Fitting an antibody to a Streptomyces HEAT repeat protein

The site on this Streptomyces HEAT repeat domain-containing protein posed a mixed chemical problem. Its helices set hydrophobic side chains among glutamates and arginines, and it ended in a glycine-proline-glycine-arginine tail with little side chain to grip. A binder had to cover the greasy patches while accommodating the charges and exposed backbone around them.

The target sequence was: MTSNAGTEPRTDRTGPDRSASMRDAVSDSWSVRAAAGRRLAADAEVPEVAVVLGRLLLDAHNTFVTRETAEALLLRGDVPGLRLVLAALATADAQSGDQIQSAILNVCEQSREDIERLSELAAALVPDRDAGVREEARGLLGPGR

The starting antibody Fv was: VH: QVQLQESGAEVMKPGASVKISCKATGYTSKHSATEWMKQRPGGGLEYIGEIYAEIGFTYYNEKFKGKATFTADTSSNTAYMQLSSLTSEDSAVYYCARISLLYGYWGQGTTLTVSS VL: DIELTQSPATLSVTPGDSVSLSCRASQSVHLSLHWYQQKSHEPPRLLIKYASQLLSGIPSRFSGSGSGTDFTLSINSVETEDFGMYFCGQTKGGSKTFGGGTKLEIK

This is the structural model for those sequences.
Amino acid sequence: MTSNAGTEPRTDRTGPDRSASMRDAVSDSWSVRAAAGRRLAADAEVPEVAVVLGRLLLDAHNTFVTRETAEALLLRGDVPGLRLVLAALATADAQSGDQIQSAILNVCEQSREDIERLSELAAALVPDRDAGVREEARGLLGPGR
Amino acid sequence: QVQLQESGAEVMKPGASVKISCKATGYTSKHSATEWMKQRPGGGLEYIGEIYAEIGFTYYNEKFKGKATFTADTSSNTAYMQLSSLTSEDSAVYYCARISLLYGYWGQGTTLTVSS
Amino acid sequence: DIELTQSPATLSVTPGDSVSLSCRASQSVHLSLHWYQQKSHEPPRLLIKYASQLLSGIPSRFSGSGSGTDFTLSINSVETEDFGMYFCGQTKGGSKTFGGGTKLEIK
Repeated sequence: MTSNAGTEPRTDRTGPDRSASMRDAVSDSWSVRAAAGRRLAADAEVPEVAVVLGRLLLDAHNTFVTRETAEALLLRGDVPGLRLVLAALATADAQSGDQIQSAILNVCEQSREDIERLSELAAALVPDRDAGVREEARGLLGPGR
Repeated sequence: QVQLQESGAEVMKPGASVKISCKATGYTSKHSATEWMKQRPGGGLEYIGEIYAEIGFTYYNEKFKGKATFTADTSSNTAYMQLSSLTSEDSAVYYCARISLLYGYWGQGTTLTVSS
Repeated sequence: DIELTQSPATLSVTPGDSVSLSCRASQSVHLSLHWYQQKSHEPPRLLIKYASQLLSGIPSRFSGSGSGTDFTLSINSVETEDFGMYFCGQTKGGSKTFGGGTKLEIK
């Protein structure tokens, strides 16, 4: 039924690839960290991966890592991906916040269909239990089009 | 096409309560909020809060907690704002708006005058 | 609350002039700054969202720029229908506040 017949407990489809990406996420090279963010986004529902993605979204040294990680999470097209992006935005500094908002524009607002999906995903986060996520979801839905 | 029609102007005495309605006609998304704003003469806009009627969620600006209460009747696509314990500082034009990523429609405004 | 300070309070211009209106935020709002126009006896109308994105149906003579704390609305070659009040508003993190407005009036 997917990558590991008979043994897949749901969270690790290609263990060595995830482990390598997790190591890459702490590389001194920003391009290696950005690539890790792109690859790890597929596993955003895995708790330890979500923690790493949160750090990459707020990368201390290069907002390109922020941007690439945010776009990859948004390309999932689902609530878990958007939630991580909004949680990061809630605490982002000016430079990281600009990049995260630009990622939302680039991935989620390029067509009427994109905008309708973003509205649905953000609305699901308005009642979120985390205040930062709630506030950013409301902010995202605020202005009319 | 969407239009928002607010209830008519009100003249009220201090201490009373008033309920302003905002009826939407035309298509609106179930994800859209009805937002409420206050504008005093010659002044800027103040955000009061919003209600997502289909989600069942409300948010109030802290400044207006205890003053404003939002309700909605989804079957008639009408949102309501009640203002309580009116004072002269509540005299203003009140706007409703249906705002989402896809559209932003505003009502025509409801003028409230609170005087003795 | 994030305060938005608009300047100037009033701009008096002749049709055909080009103008710039300023909005400054007390802290970064990233790109979540929007511009509204309000004519006498009318509700506000959204012109520009997210600093620079012009809404459908708004003339191309309007443009916006900025991020963080400093934002500008520009009108190239003001037309007679452009006179009125202009407000900036921000929506960062669900916070929603408005500037005090700039009145654009005929000289």

All structures and outcomes here were computed, so each verdict reflects a prediction and not a measured affinity. The prefixes H: and L: mark the antibody's heavy and light chains, each numbered sequentially, and target residues have no prefix. Each variant was compared with the parent sequence, the best design up to that point.

With H:L101W/L:K49R, the modelled interface deteriorated sharply. H:L101, in CDR-H3, had nestled against I115, L118, S119, L140 and L141, while the framework residue L:K49 had no steady partner. The variant could not be placed reliably on the target. Tryptophan may have been too bulky for that patch, though neither substitution was tested alone.

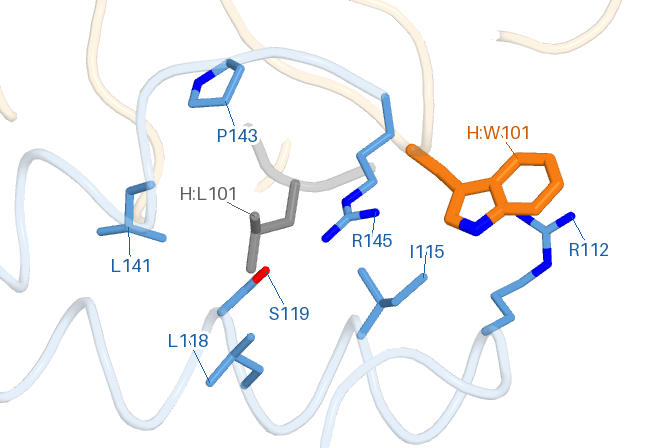
H:L101W is overlaid on the parent's pose near I115, L118 and L141, with the old side chain gray, the new one orange and target residues blue. Here and below, any dashes link polar atoms that lie close in one sampled model; the description keeps to bonds found in a majority of the models.

L:G93Q, in CDR-L3, came out far behind in the prediction. The glycine had only grazed E135 and E136, yet replacing it left no convincing binding geometry. The loop may have needed glycine's small size or its unusual backbone freedom.

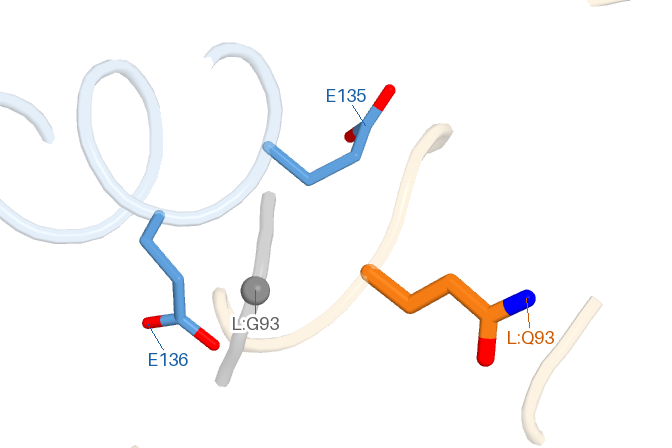
L:G93Q is shown beside E135 and E136.

H:I55L/L:S32M left predicted binding about the same. In CDR-H2, leucine rested on A123, which isoleucine had scarcely reached. In CDR-L1, methionine traded serine's hydrogen bond to Q101 for packing against Q101 and G139, and L:H30 also gained contact with Q101. The added packing perhaps offset the lost bond, and the parent sequence was retained.

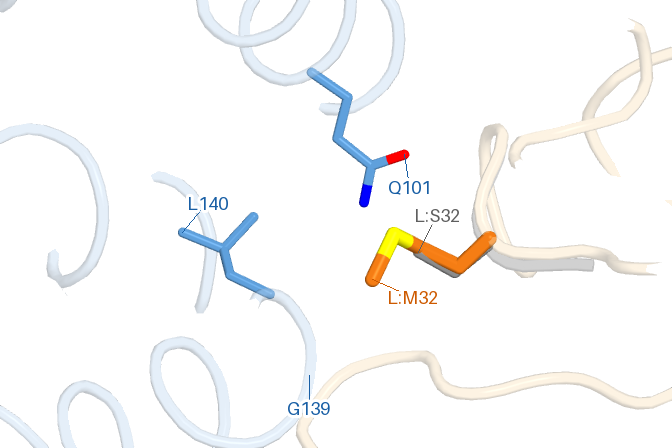
L:S32M is shown with Q101, G139 and L140.

For H:Y59N/L:K49Y/L:Y50V, predicted binding was much weaker. H:Y59 in CDR-H2 had lain against R138, and L:Y50 in CDR-L2 against P143. Aromatic rings offer broad faces to arginine and proline, so removing both plausibly hurt, but there was no dependable pose in which to check.

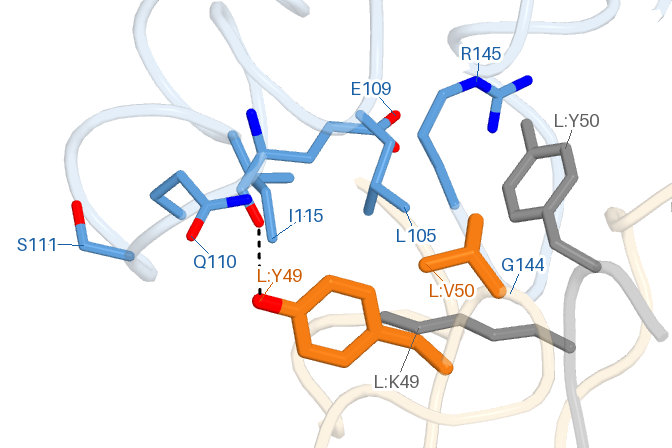
L:K49Y/L:Y50V is shown near L105, E109 and R145.

The modelled interaction got far weaker with H:L101M/H:L102V/L:G93F, and the new contacts were uncertain. Both CDR-H3 leucines had touched I115, with H:L102 also reaching E116. Reshaping them could have loosened that patch, although losing L:G93 again might have been enough.

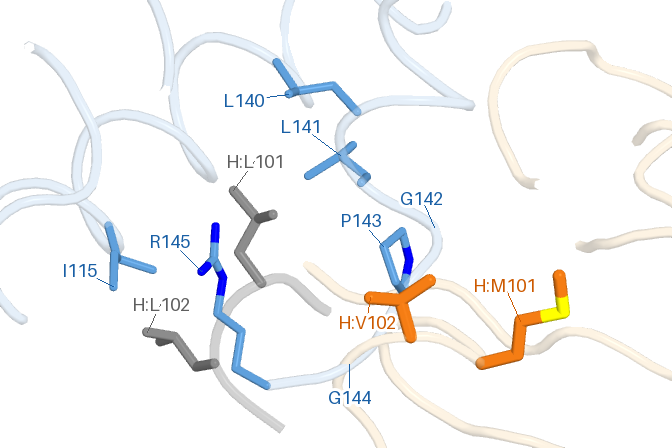
H:L101M/H:L102V is overlaid on the parent's pose near I115, L140 and L141.

H:I99L/H:L102Y fell far behind in the prediction, with no trustworthy placement. H:I99 in CDR-H3 had followed the tail along G142, P143 and G144. Shifting its branch point, or putting a large ring beside I115 and E116, may have spoiled the fit.

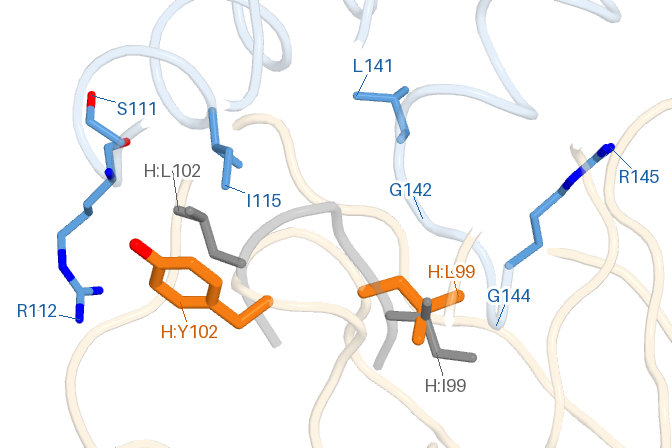
H:I99L/H:L102Y is shown with R112, I115, G142 and G144.

H:F57V/H:Y59W/L:S28K made the modelled interface deteriorate severely. In CDR-H2, H:F57 had covered V126 and H:Y59 had flanked R138, whereas L:S28 in CDR-L1 only brushed A94. One ring was removed and another enlarged, but without a settled pose the cause remained open.

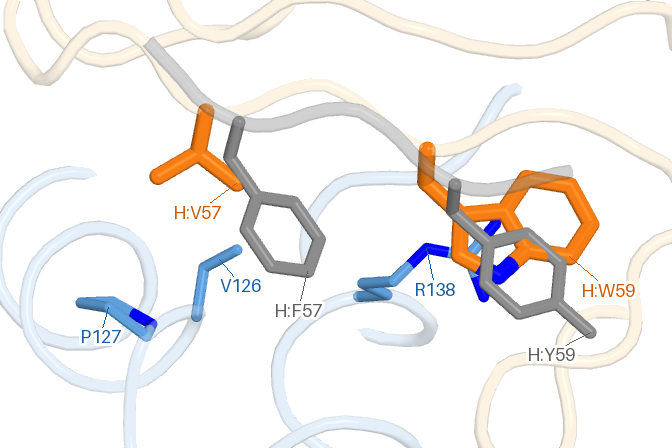
H:F57V/H:Y59W is shown beside V126, P127 and R138.

With H:G104K/L:S32T, predicted binding was far weaker and the pose unresolved. H:G104 in CDR-H3 had sat at the edge of G144 and R145, where lysine could have brought crowding and charge repulsion. Threonine kept the hydroxyl with which L:S32 had bonded to Q101, but added a methyl group that also needed room.

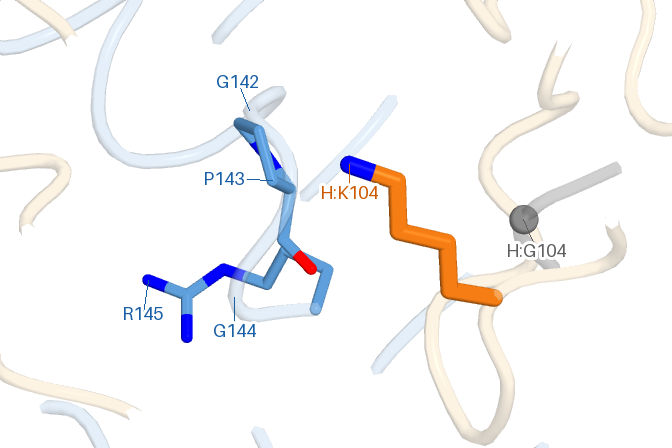
H:G104K is shown along the tail from G142 to R145.

H:L101I on its own came out far behind in the prediction. Leucine's contacts with the patch around L118 and L141 gave way to no reliable arrangement. Isoleucine is equally large and similarly greasy, so its branching next to the backbone was the likely problem.

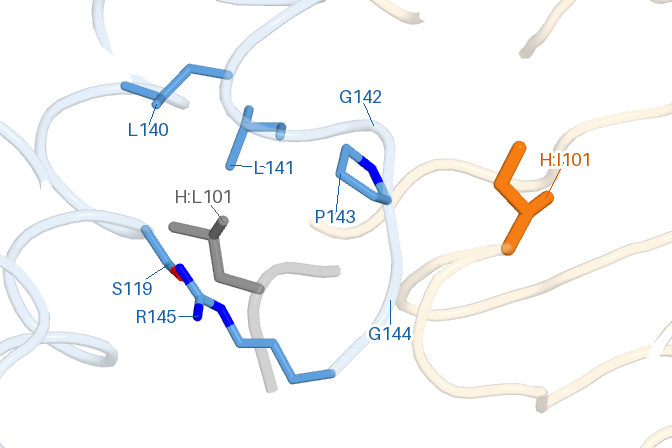
H:L101I is overlaid on the parent's pose near S119, L140 and L141.

For H:F57W/H:L102N/L:G94A, the modelled interaction got much weaker. Previously H:F57 had met V126, H:L102 had met I115 and E116, and the backbone of L:G94 in CDR-L3 had hydrogen-bonded to E135 and R138. Polar asparagine seemed a poor partner for I115, but the complex was too uncertain to single out any substitution.

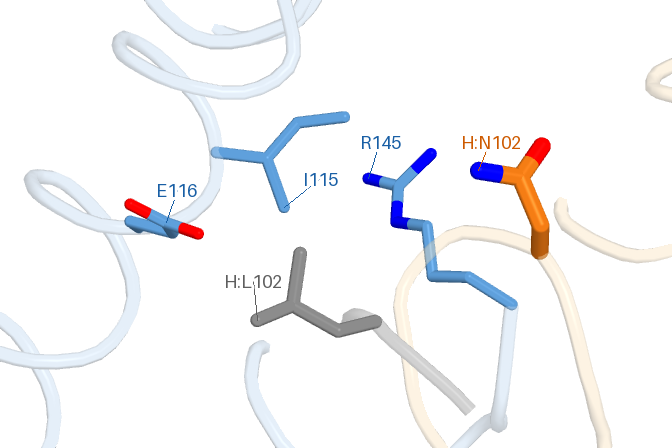
H:L102N is overlaid on the parent's pose near I115, E116 and R145.

With H:H31N/H:Y103D, the modelled interface improved. In CDR-H1, histidine had leaned on E120 and A123, and the smaller asparagine kept A123 while its amide hydrogen-bonded to S119. H:D103 in CDR-H3 only skimmed G144 and R145, as tyrosine had, though its negative charge may have suited the arginine. Elsewhere, H:I55 gained contact with P127 and H:F57 with R134. Either substitution could have been responsible, and both entered the parent sequence.

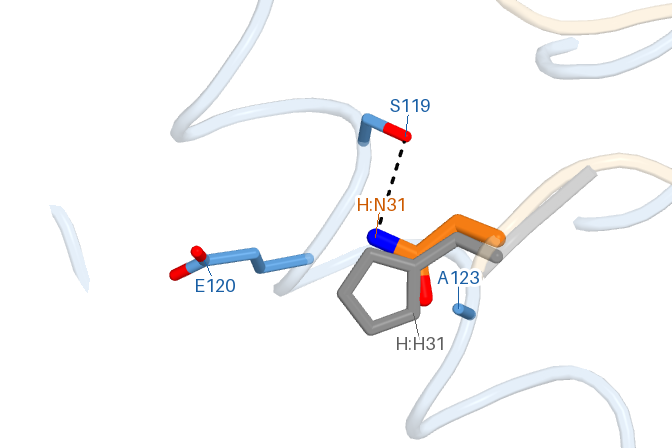
H:H31N is shown with S119, E120 and A123.

H:N31S/L:H30R finished roughly level in the prediction. Serine touched S119 but gave up the hydrogen bond and the A123 contact. In CDR-L1, arginine kept G97, left A94 and Q101, reached L89 and formed a salt bridge with E136. Meanwhile L:S32 lost a backbone hydrogen bond to Q101. Gains and losses apparently cancelled, and neither substitution was kept.

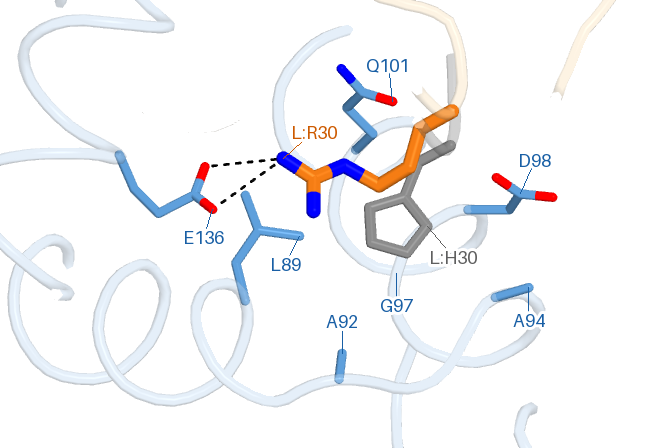
L:H30R is shown among L89, G97, Q101 and E136.

L:K49W made predicted binding stronger. In the parent sequence, this framework lysine now lay near R145, positive charge against positive charge. Tryptophan instead packed against L105, E109 and R145, while L:Y50 lost contact with L105. Relief of repulsion and the broad indole surface probably both helped, and the substitution was carried forward.

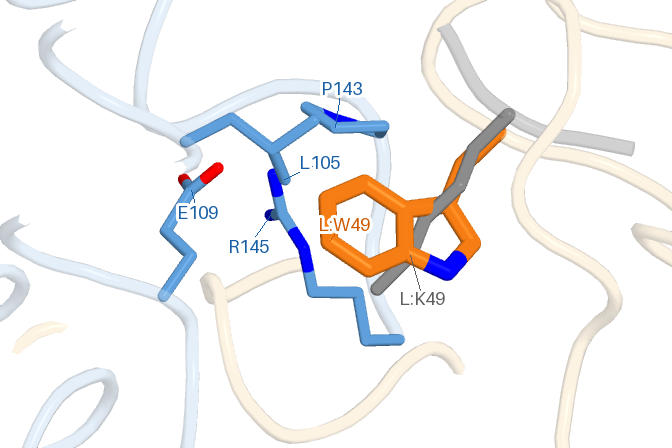
L:K49W is shown with L105, E109, P143 and R145.

H:L101A/H:G104T/L:G94A came out ahead in the prediction. H:A101 gave up leucine's contacts with L118 and S119, still touched L141, and made backbone-to-backbone hydrogen bonds with L141 and R145. H:T104 hydrogen-bonded to the backbone of G144, which glycine had hardly touched. L:A94 kept its backbone bond to R138 and exchanged the one to E135 for packing.

The neighbours shifted too. H:Y52 gained contact with R138, H:I55 with V126 and L:Y50 with E109, while H:I99 left G142, L:T91 left G139, and L:H30 lost a hydrogen bond to the target's A94 backbone. Alanine may have let CDR-H3 approach the tail in a way that tryptophan, methionine and isoleucine could not, but its contribution was not isolated. All three substitutions joined the parent sequence.

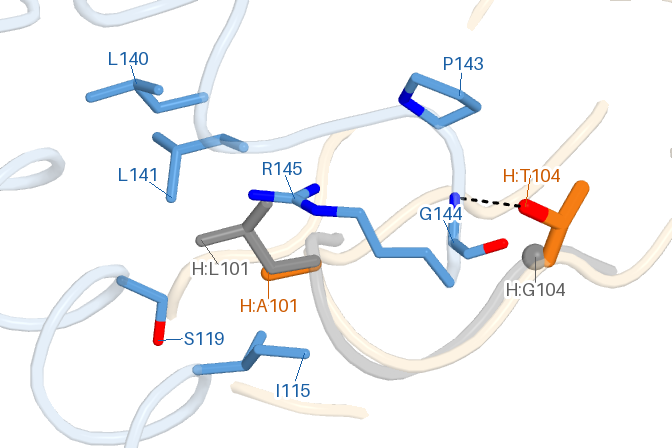
H:L101A/H:G104T is shown with L141, P143, G144 and R145.

With H:I55P/L:S32T/L:Y50Q, the modelled interface deteriorated greatly, leaving no credible pose. H:I55 had spanned A123, V126 and P127, L:S32 had held Q101 through both backbone and side chain, and L:Y50 had rested on E109. Proline could have distorted CDR-H2, and glutamine removed an aromatic face. L:S32T had now featured in two large losses, though never alone.

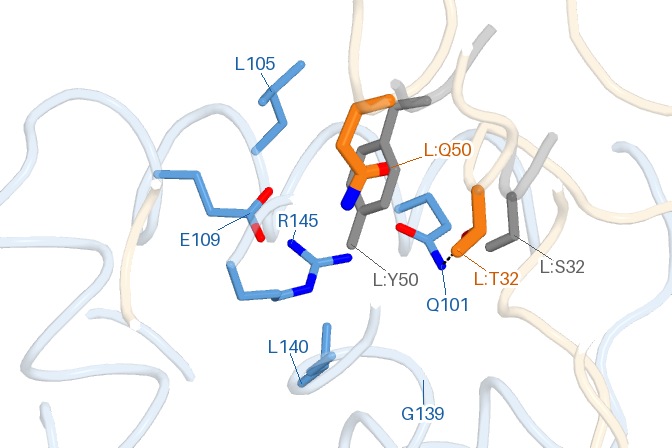
L:S32T/L:Y50Q is shown near Q101, L105 and E109.

The best design overall carried H:H31N/H:L101A/H:Y103D/H:G104T/L:K49W/L:G94A. Its predicted binding was far stronger than that of the starting antibody, and its interface was modelled with confidence.

Its sequence was: VH: QVQLQESGAEVMKPGASVKISCKATGYTSKNSATEWMKQRPGGGLEYIGEIYAEIGFTYYNEKFKGKATFTADTSSNTAYMQLSSLTSEDSAVYYCARISALDTYWGQGTTLTVSS VL: DIELTQSPATLSVTPGDSVSLSCRASQSVHLSLHWYQQKSHEPPRLLIWYASQLLSGIPSRFSGSGSGTDFTLSINSVETEDFGMYFCGQTKGASKTFGGGTKLEIK

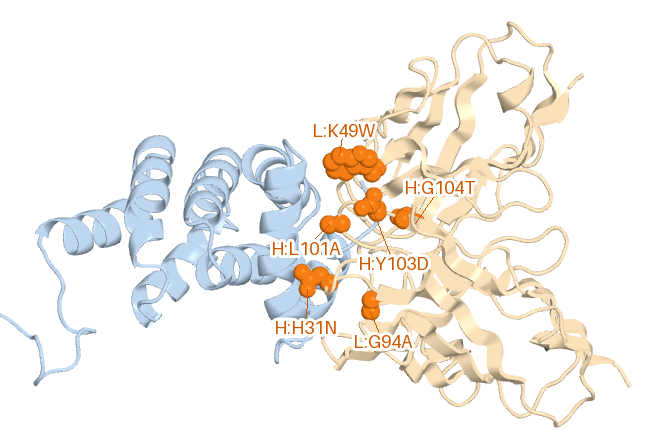
The final complex is shown with the target pale blue, the antibody pale orange and the side chains that differ from the start as orange spheres.

Taken together, the predictions favored a binder that held the target's tail by its backbone, using small residues at H:S100, H:A101 and H:T104, with a neutral aromatic at L:W49 against L105, E109 and R145. The favored designs surrounded R138 with a salt bridge from H:E50 and the tyrosines H:Y47, H:Y52 and H:Y59. They kept hydrophobic side chains at H:I55 and H:F57 over V126 and at H:L102 against I115. Small polar residues suited H:N31 near S119 and A123 and L:S32 at Q101, although methionine was tolerated at the latter.

The clearest things to avoid were isoleucine at H:101 and glutamine in place of L:G93, each very costly in the prediction on its own. More tentatively, the predictions argued against large side chains at those two positions, positive charge near R145, and stripping aromatic rings from CDR-H2 and CDR-L2.